Researcher: The target is the surface-adhesin protein E-like domain-containing protein of Acinetobacter baumannii.

Target sequence: MKKVLICLSTITVTSNTVAANWGFFLESNGVKQYLDRDSLNIDSKKNTVSYWEKREGKLGTEKGKKVSKYLALNKFYCNDNAYQIIEFHTYDASGLAITNVIQPSSKIRIVPDSISEDMYLAACEDTKK

Starting binder: QKISVWRRLQIFFFVEAVAFSGEELPPDEEVRRLARKMGFNEEEVEYALRLYRRFRRRLERAR

Predicted complex (target, then binder):
């Protein structure tokens, strides 16, 4: 299992405890998707949900290079019907960075009755009124 | 039904993957079987089916 195996090398808890930063979500079409359990932040006062996401596999092409890994810090604004990508990073198969964006995107409005609305509701169900 | 944010996001991406895995949308019972195979408990399976039905309705409205 890949539960927290990816992160076992940094701070290994004693015995058989899981030292997961990357929690495995699923694999589809050769792409593995993970969410970082330690960065999942639910801010009830600001009504936001944020987390680091990782994808590995055949992720398309950027700047003529095949993308093998994608990391993004996503943030949902549960009272504003919006989300934002705070950072994202892509890498090729050898681990060489292709794109590094540390400047937040504009807030992206959630379109009603869309797939992105379902994602927003999944993130925000407990903080929406 | 207090399914965690982490789990609800996992279920969302599962439903998205199921819906885009082929030309035809699978019937509800196939989605239920796949959700159980993922290790979702019965509350999580029902949540997944609610999400899947919303997704299917949108596609059917688009023809």

Modeller: All structures and binding effects here come from computational prediction, not laboratory measurement.

Researcher: On the target, binder Q10 touches F25, A17 touches L26, F55 touches I115, and Y47 grazes A122 and E125. What do Q10Y, A17L, Y47Q and F55S do?

Modeller: The predicted effect is strongly negative. Binder L17 adds target S28, but W6, Y10 and F13 all leave target F25, and S55 loses target I115. Uncovering these hydrophobic side chains probably hurts.

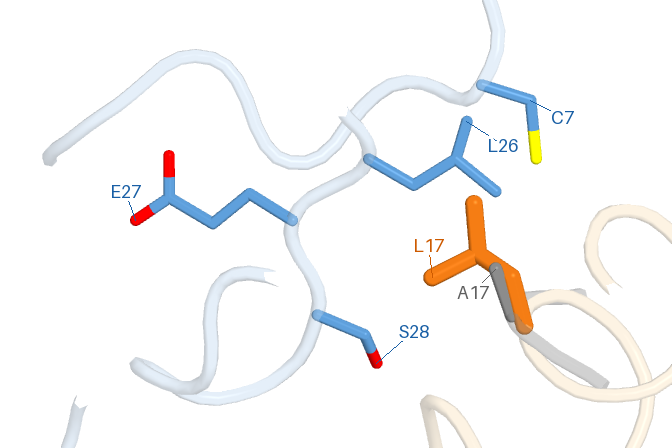
A17L near target L26 and S28, with the old binder laid onto the new pose (old side chain gray, new orange, target residues blue). Only one of the repeated predictions is pictured each time, with dashes for its possible hydrogen bonds; a bond that most other predictions lack is treated as absent in the text.

Researcher: What about F12V with R58K? Binder F12 lies against target I115, D118 and M119, while R58 forms salt bridges with target D113 and D118.

Modeller: That mutant is a poorer predicted binder. The valine loses target I115, and the lysine loses the salt bridge and backbone hydrogen bond to target D113. Either shorter side chain could be responsible.

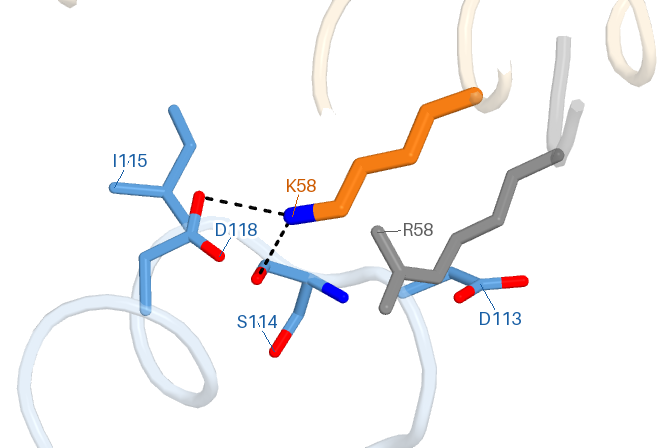
R58K beside target D113 and D118.

Researcher: And Y47I with F55V, replacing the tyrosine near target A122 and the phenylalanine on target I115?

Modeller: Predicted binding is essentially unchanged, so the starting design stays. Binder I47 has no stable contact, and V55 only brushes target I115 and D118. Neither aromatic ring seems essential.

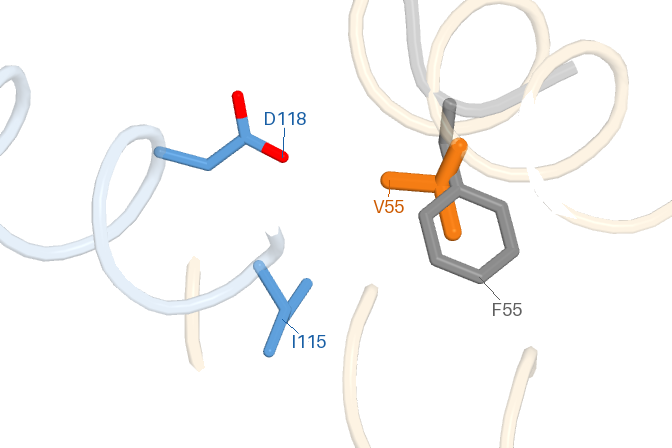
F55V beside target I115 and D118.

Researcher: How about V5E, R8E and L9V? On the target, the valine touches I42 and A123, the arginine A122, E125 and D126, and the leucine L35, Y51 and A123.

Modeller: The predicted effect is strongly negative, and no reliable binding arrangement emerges. Glutamates plausibly suit neither the hydrophobic patch nor the acidic residues beside it, and valine may underfill the leucine's site.

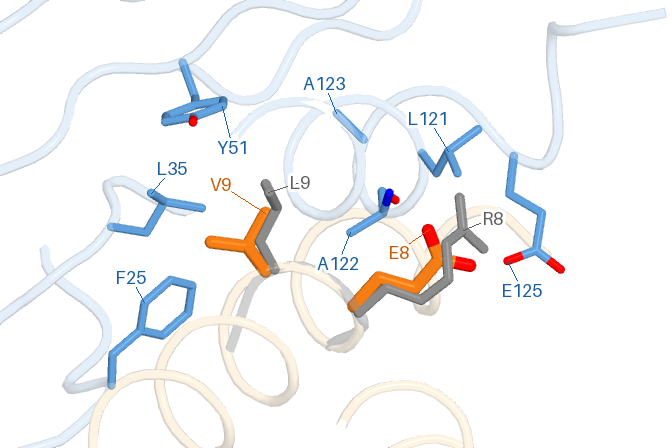
L9V and R8E laid onto the earlier pose, near target Y51, A122 and E125.

Researcher: Take F12L with E16D. Both original residues meet target I115, the glutamate only lightly.

Modeller: This is a far poorer predicted binder, with no dependable placement. Leucine may cover the target helix less well than a ring, and aspartate may weaken the binder's own helix.

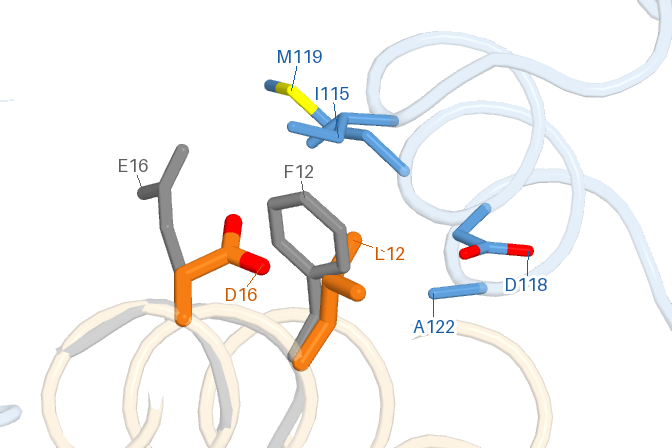
F12L and E16D laid onto the earlier pose, near target I115, D118 and M119.

Researcher: What of R8H and F14L? Binder R8 hydrogen-bonds to target A122's backbone and pairs with target E125 and D126; F14 grazes target L26.

Modeller: The predicted effect is strongly negative. The leucine still grazes target L26, but the histidine keeps only packing, without the hydrogen bond or salt bridges. It is probably too short and too weakly charged.

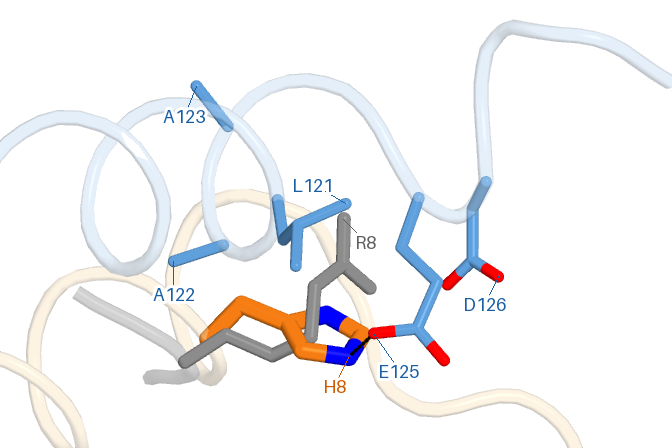
R8H beside target A122, E125 and D126.

Researcher: Suppose V5H joins F12L and R58K, at positions touching target I42, M119 and D113 respectively.

Modeller: That gives a much poorer predicted binder whose position is uncertain. Positions 12 and 58 featured in earlier setbacks, so the histidine cannot be singled out.

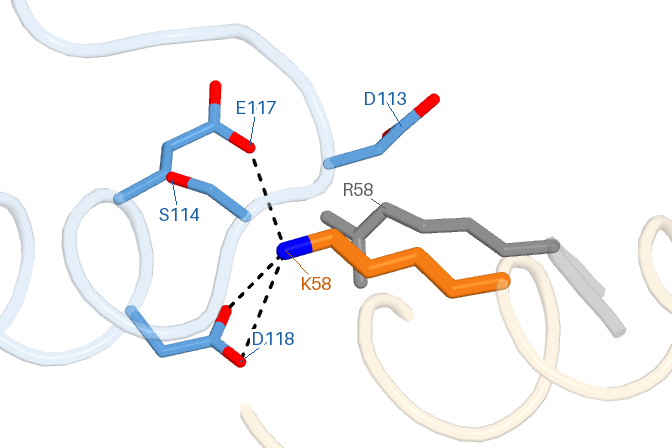
R58K near target D113, E117 and D118.

Researcher: And Q1S, W6F and Y47F? Binder Q1 has no stable partner, W6 covers target G23, F25, L35, R37 and L40, and Y47 skims target A122.

Modeller: The predicted effect is positive, making this the best design so far. Binder F6 retains target L35, R37 and L40, F47 settles against target A122, and S1 stays free. Dropping the tyrosine hydroxyl may allow closer packing, though no mutation is isolated.

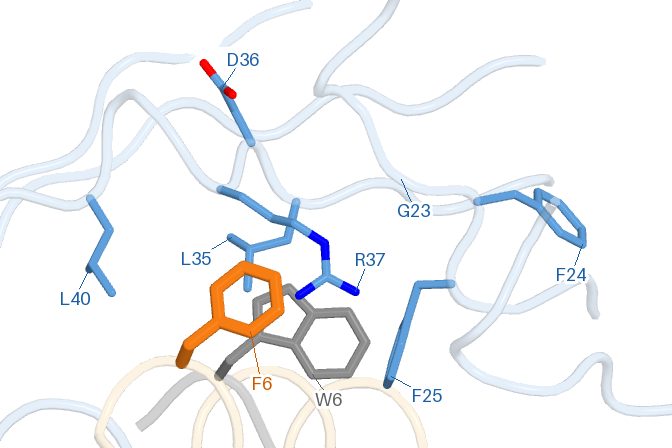
W6F beside target F25, L35, R37 and L40.

Researcher: From there, what do R50F and F55M do? Binder R50 pairs with target E125, and F55 rests on target I115 and D118.

Modeller: They make a better predicted binder, and both carry forward. Binder F50 trades the salt bridge for contact with target L121, while M55 keeps the same partners. Covering that leucine may be worth more than the charge pair.

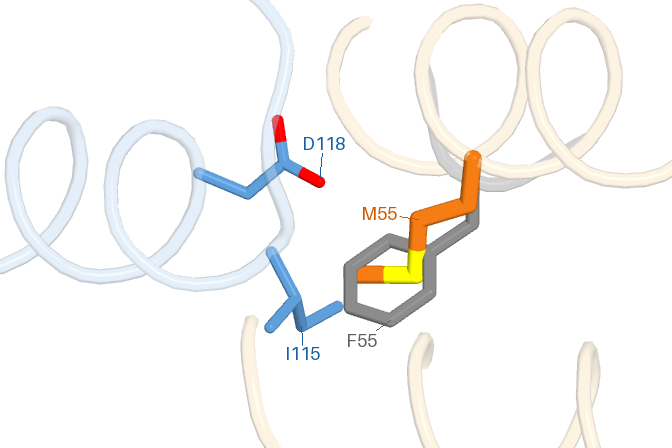
F55M beside target I115 and D118.

Researcher: Consider R8Y, L9V and R58Q. The arginines pair with target D126, D113 and D118; the leucine now touches target F25, Y51, M119 and A123.

Modeller: The predicted effect is strongly negative, leaving no trustworthy pose. Removing positive charges while shrinking the leucine probably weakens several anchors at once.

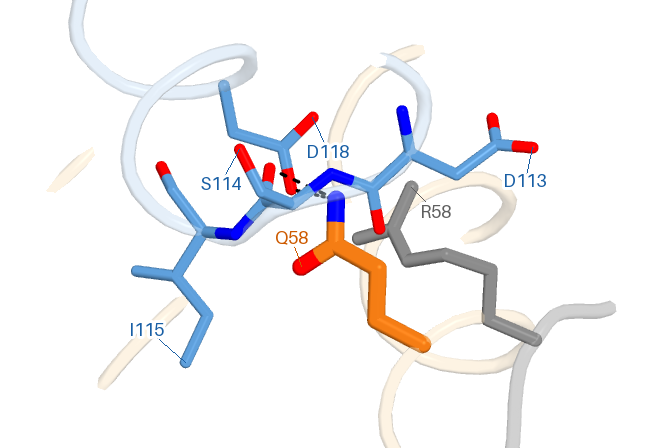
R58Q near target D113 and D118.

Researcher: What about F6E, F13Q, E16K and E43K? Binder F6 touches target G23, F25, L35 and R37, and F13 touches target F25, Q33 and M119. Binder E16 grazes target I115; E43 has no regular partner.

Modeller: Together their predicted effect is positive, and this becomes the best design so far. Binder E6 gains a salt bridge to target R37, Q13 retains target F25 and Q33, and the lysines add no contacts. The charge pair may help, as may removing binder E16's negative charge near an acidic surface.

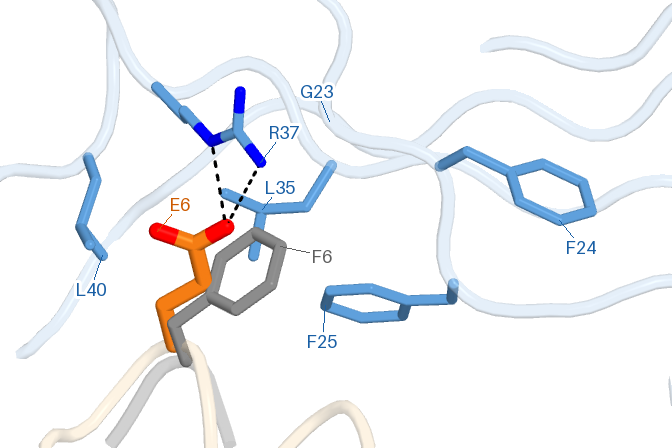
F6E beside target F25, L35 and R37.

Researcher: And K16Q with R58W? The lysine brushes target I115, and the arginine bridges target D113 and D118.

Modeller: The mutant is a far poorer predicted binder. Its pose shifts, with Q16 hydrogen-bonding to target Q33 and W58 to target D118. These apparently cannot replace the salt bridges and binder Q10's lost hydrogen bond to target F25.

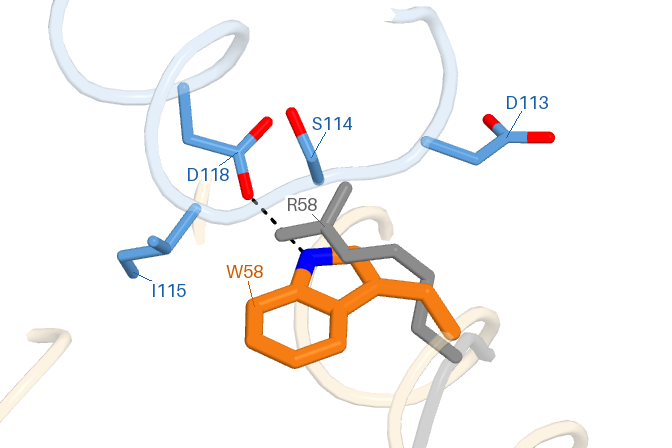
R58W near target D113 and D118, with the old binder laid onto the new pose.

Researcher: How do E6W, R8D, R54F and R58Y fare? In order, the old residues engage target R37, A122, E117 with D118, and D113 with D118.

Modeller: Their predicted effect is strongly negative, and the binder cannot be placed reliably. Tryptophan was tolerated at position 6 initially, so stripping arginines from an acidic surface is the likelier cause.

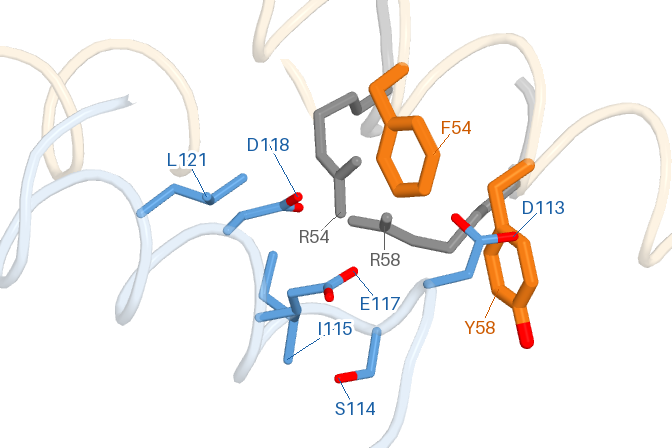
R54F and R58Y laid onto the earlier pose, near target D113, E117 and D118.

Researcher: What happens with Q10M, Q13L and M38L? Binder Q10 hydrogen-bonds to target F25's backbone, Q13 touches target F25 and Q33, and M38 skims target F25 and L26.

Modeller: The result is a poorer predicted binder. Binder M10 and L13 move to target F24, and L38 meets target L8. Methionine's side chain cannot supply the hydrogen bond, which may help align the helix with the target strand.

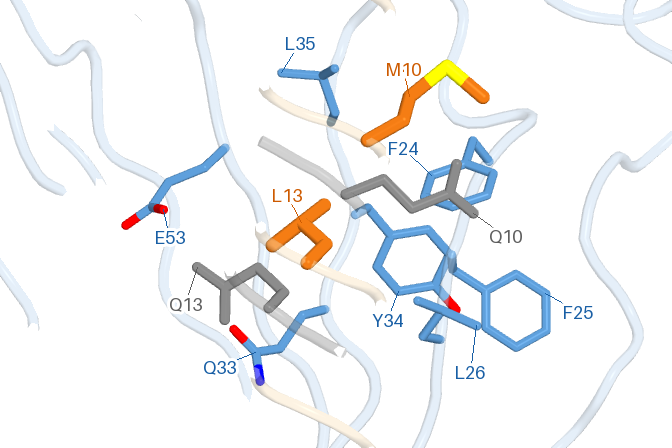
Q13L and Q10M beside target F24, F25 and Q33.

Researcher: Now take L9W, A17T and L51N. Binder L9 sits among target F25, Y51 and A123, A17 grazes target L26 and S28, and L51 touches target D118.

Modeller: The predicted effect is strongly negative, with no credible docking. Tryptophan may be too bulky for that site, although the other mutations could contribute.

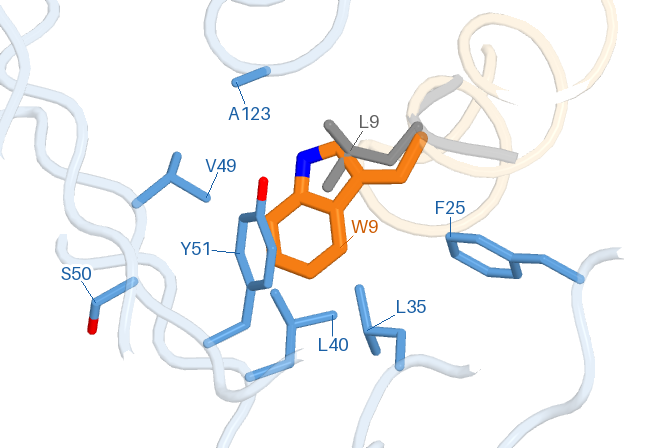
L9W laid onto the earlier pose, near target F25, Y51 and A123.

Researcher: And L9M, Q13V, F14Q and F20Y? Binder L9 and Q13 share target F25, F14 brushes target L26, and F20 touches target I115.

Modeller: That is a much poorer predicted binder. Binder Y20 keeps its partner and Q14 hydrogen-bonds to target F25's backbone, but Q10 loses that bond, and E6, M9 and V13 no longer lie against that target residue. Disrupted packing there is a plausible cause.

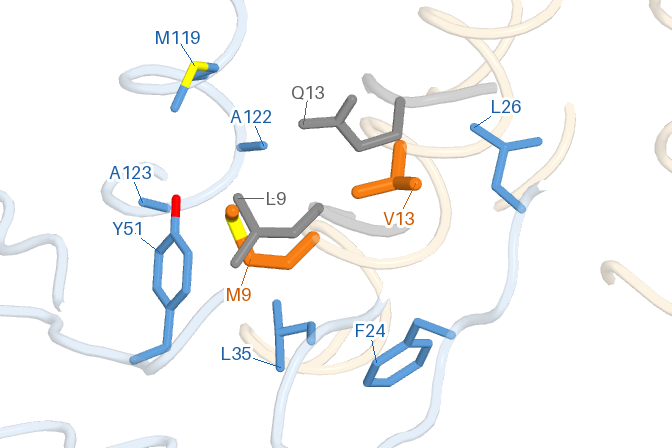
L9M and Q13V beside target L26, L35 and Y51.

Researcher: What of Q13M, F47N and M55R? On the target, the glutamine touches F25 and Q33, the phenylalanine A122 and D126, and the methionine I115 and D118.

Modeller: A strongly negative effect is predicted, and the pose is unresolved. Polar replacements at 47 and 55 may spoil packing that isoleucine and valine could sustain earlier.

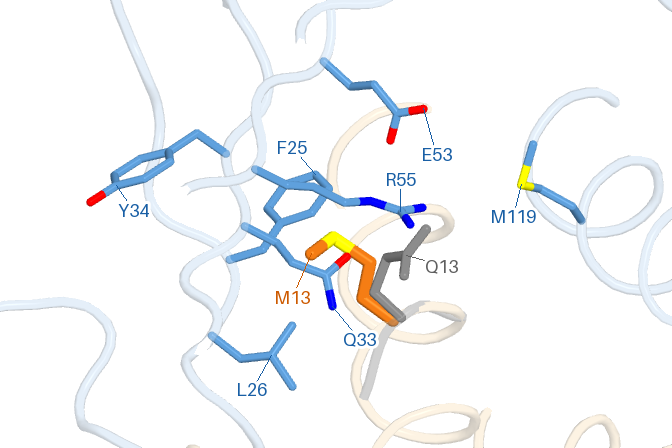
Q13M laid onto the earlier pose, near target F25 and Q33.

Researcher: How about L9Y, S21T, F50Y and R54F? Binder L9 touches target Y51, S21 skims target S28 and N29, and F50 and R54 share target L121.

Modeller: This mutant is a far poorer predicted binder, without a dependable pose. Crowding at position 9 or losing binder R54's salt bridges could explain it.

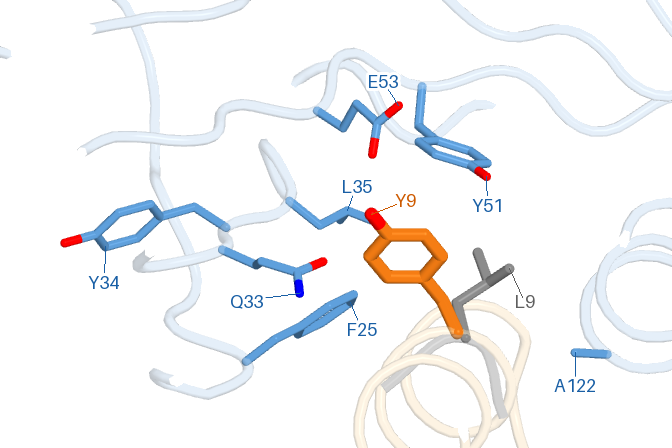
L9Y laid onto the earlier pose, near target F25, L35 and Y51.

Researcher: And F20I, S21D and R54L? Binder F20 covers target I115, S21 grazes target S28, and R54 pairs with target E117 and D118.

Modeller: The predicted effect is strongly negative. Binder D21 gains a hydrogen bond to target S28, but I20 hardly reaches target I115, L54 forms no salt bridges, and F50 leaves target L121. The losses probably outweigh the gain.

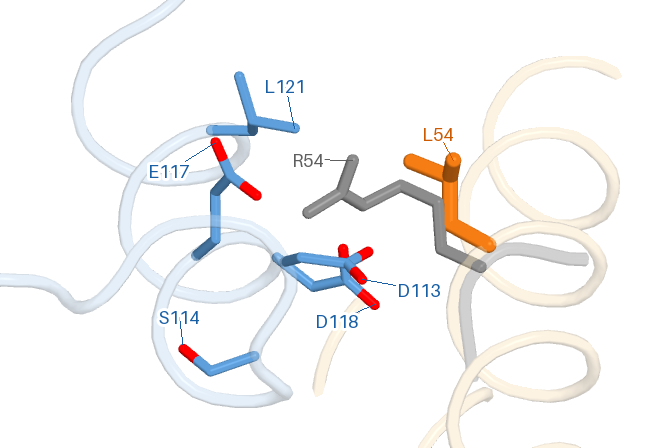
R54L beside target E117, D118 and L121.

Researcher: Which design is best overall?

Modeller: The one carrying Q1S, W6E, F13Q, E16K, E43K, Y47F, R50F and F55M, a far better predicted binder than the start: SKISVERRLQIFQFVKAVAFSGEELPPDEEVRRLARKMGFNEKEVEFALFLYRRMRRRLERAR

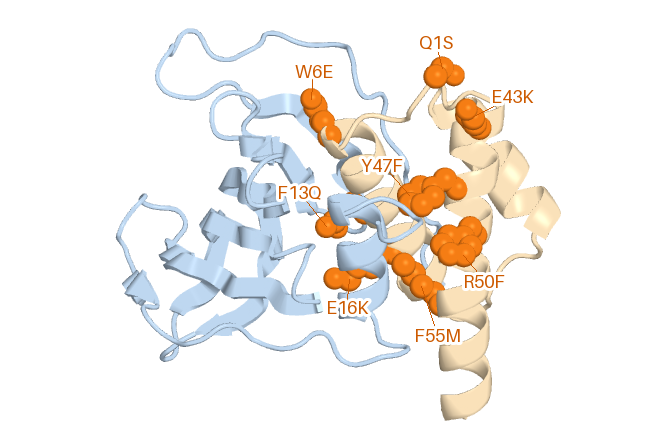
The final complex, with the target pale blue, the binder pale orange and side chains differing from the start as orange spheres.

Researcher: What does this target want from a binder?

Modeller: Mutations came in groups, so individual preferences are inferred. The predictions favor arginines at binder 54 and 58 facing target D113, E117 and D118, and at 8, reaching target A122's backbone. They favor leucine at 9, valine at 5 against target I42, and hydrophobic residues at 12, 20, 47, 50 and 55 along the target helix bearing I115, L121 and A122. Around target F25, polar residues can serve: glutamines at 10 and 13, and glutamate at 6 pairing with target R37.

They disfavor replacing those arginines, resizing binder L9, shrinking F12, making position 55 polar, or pulling the binder's first helix off target F25.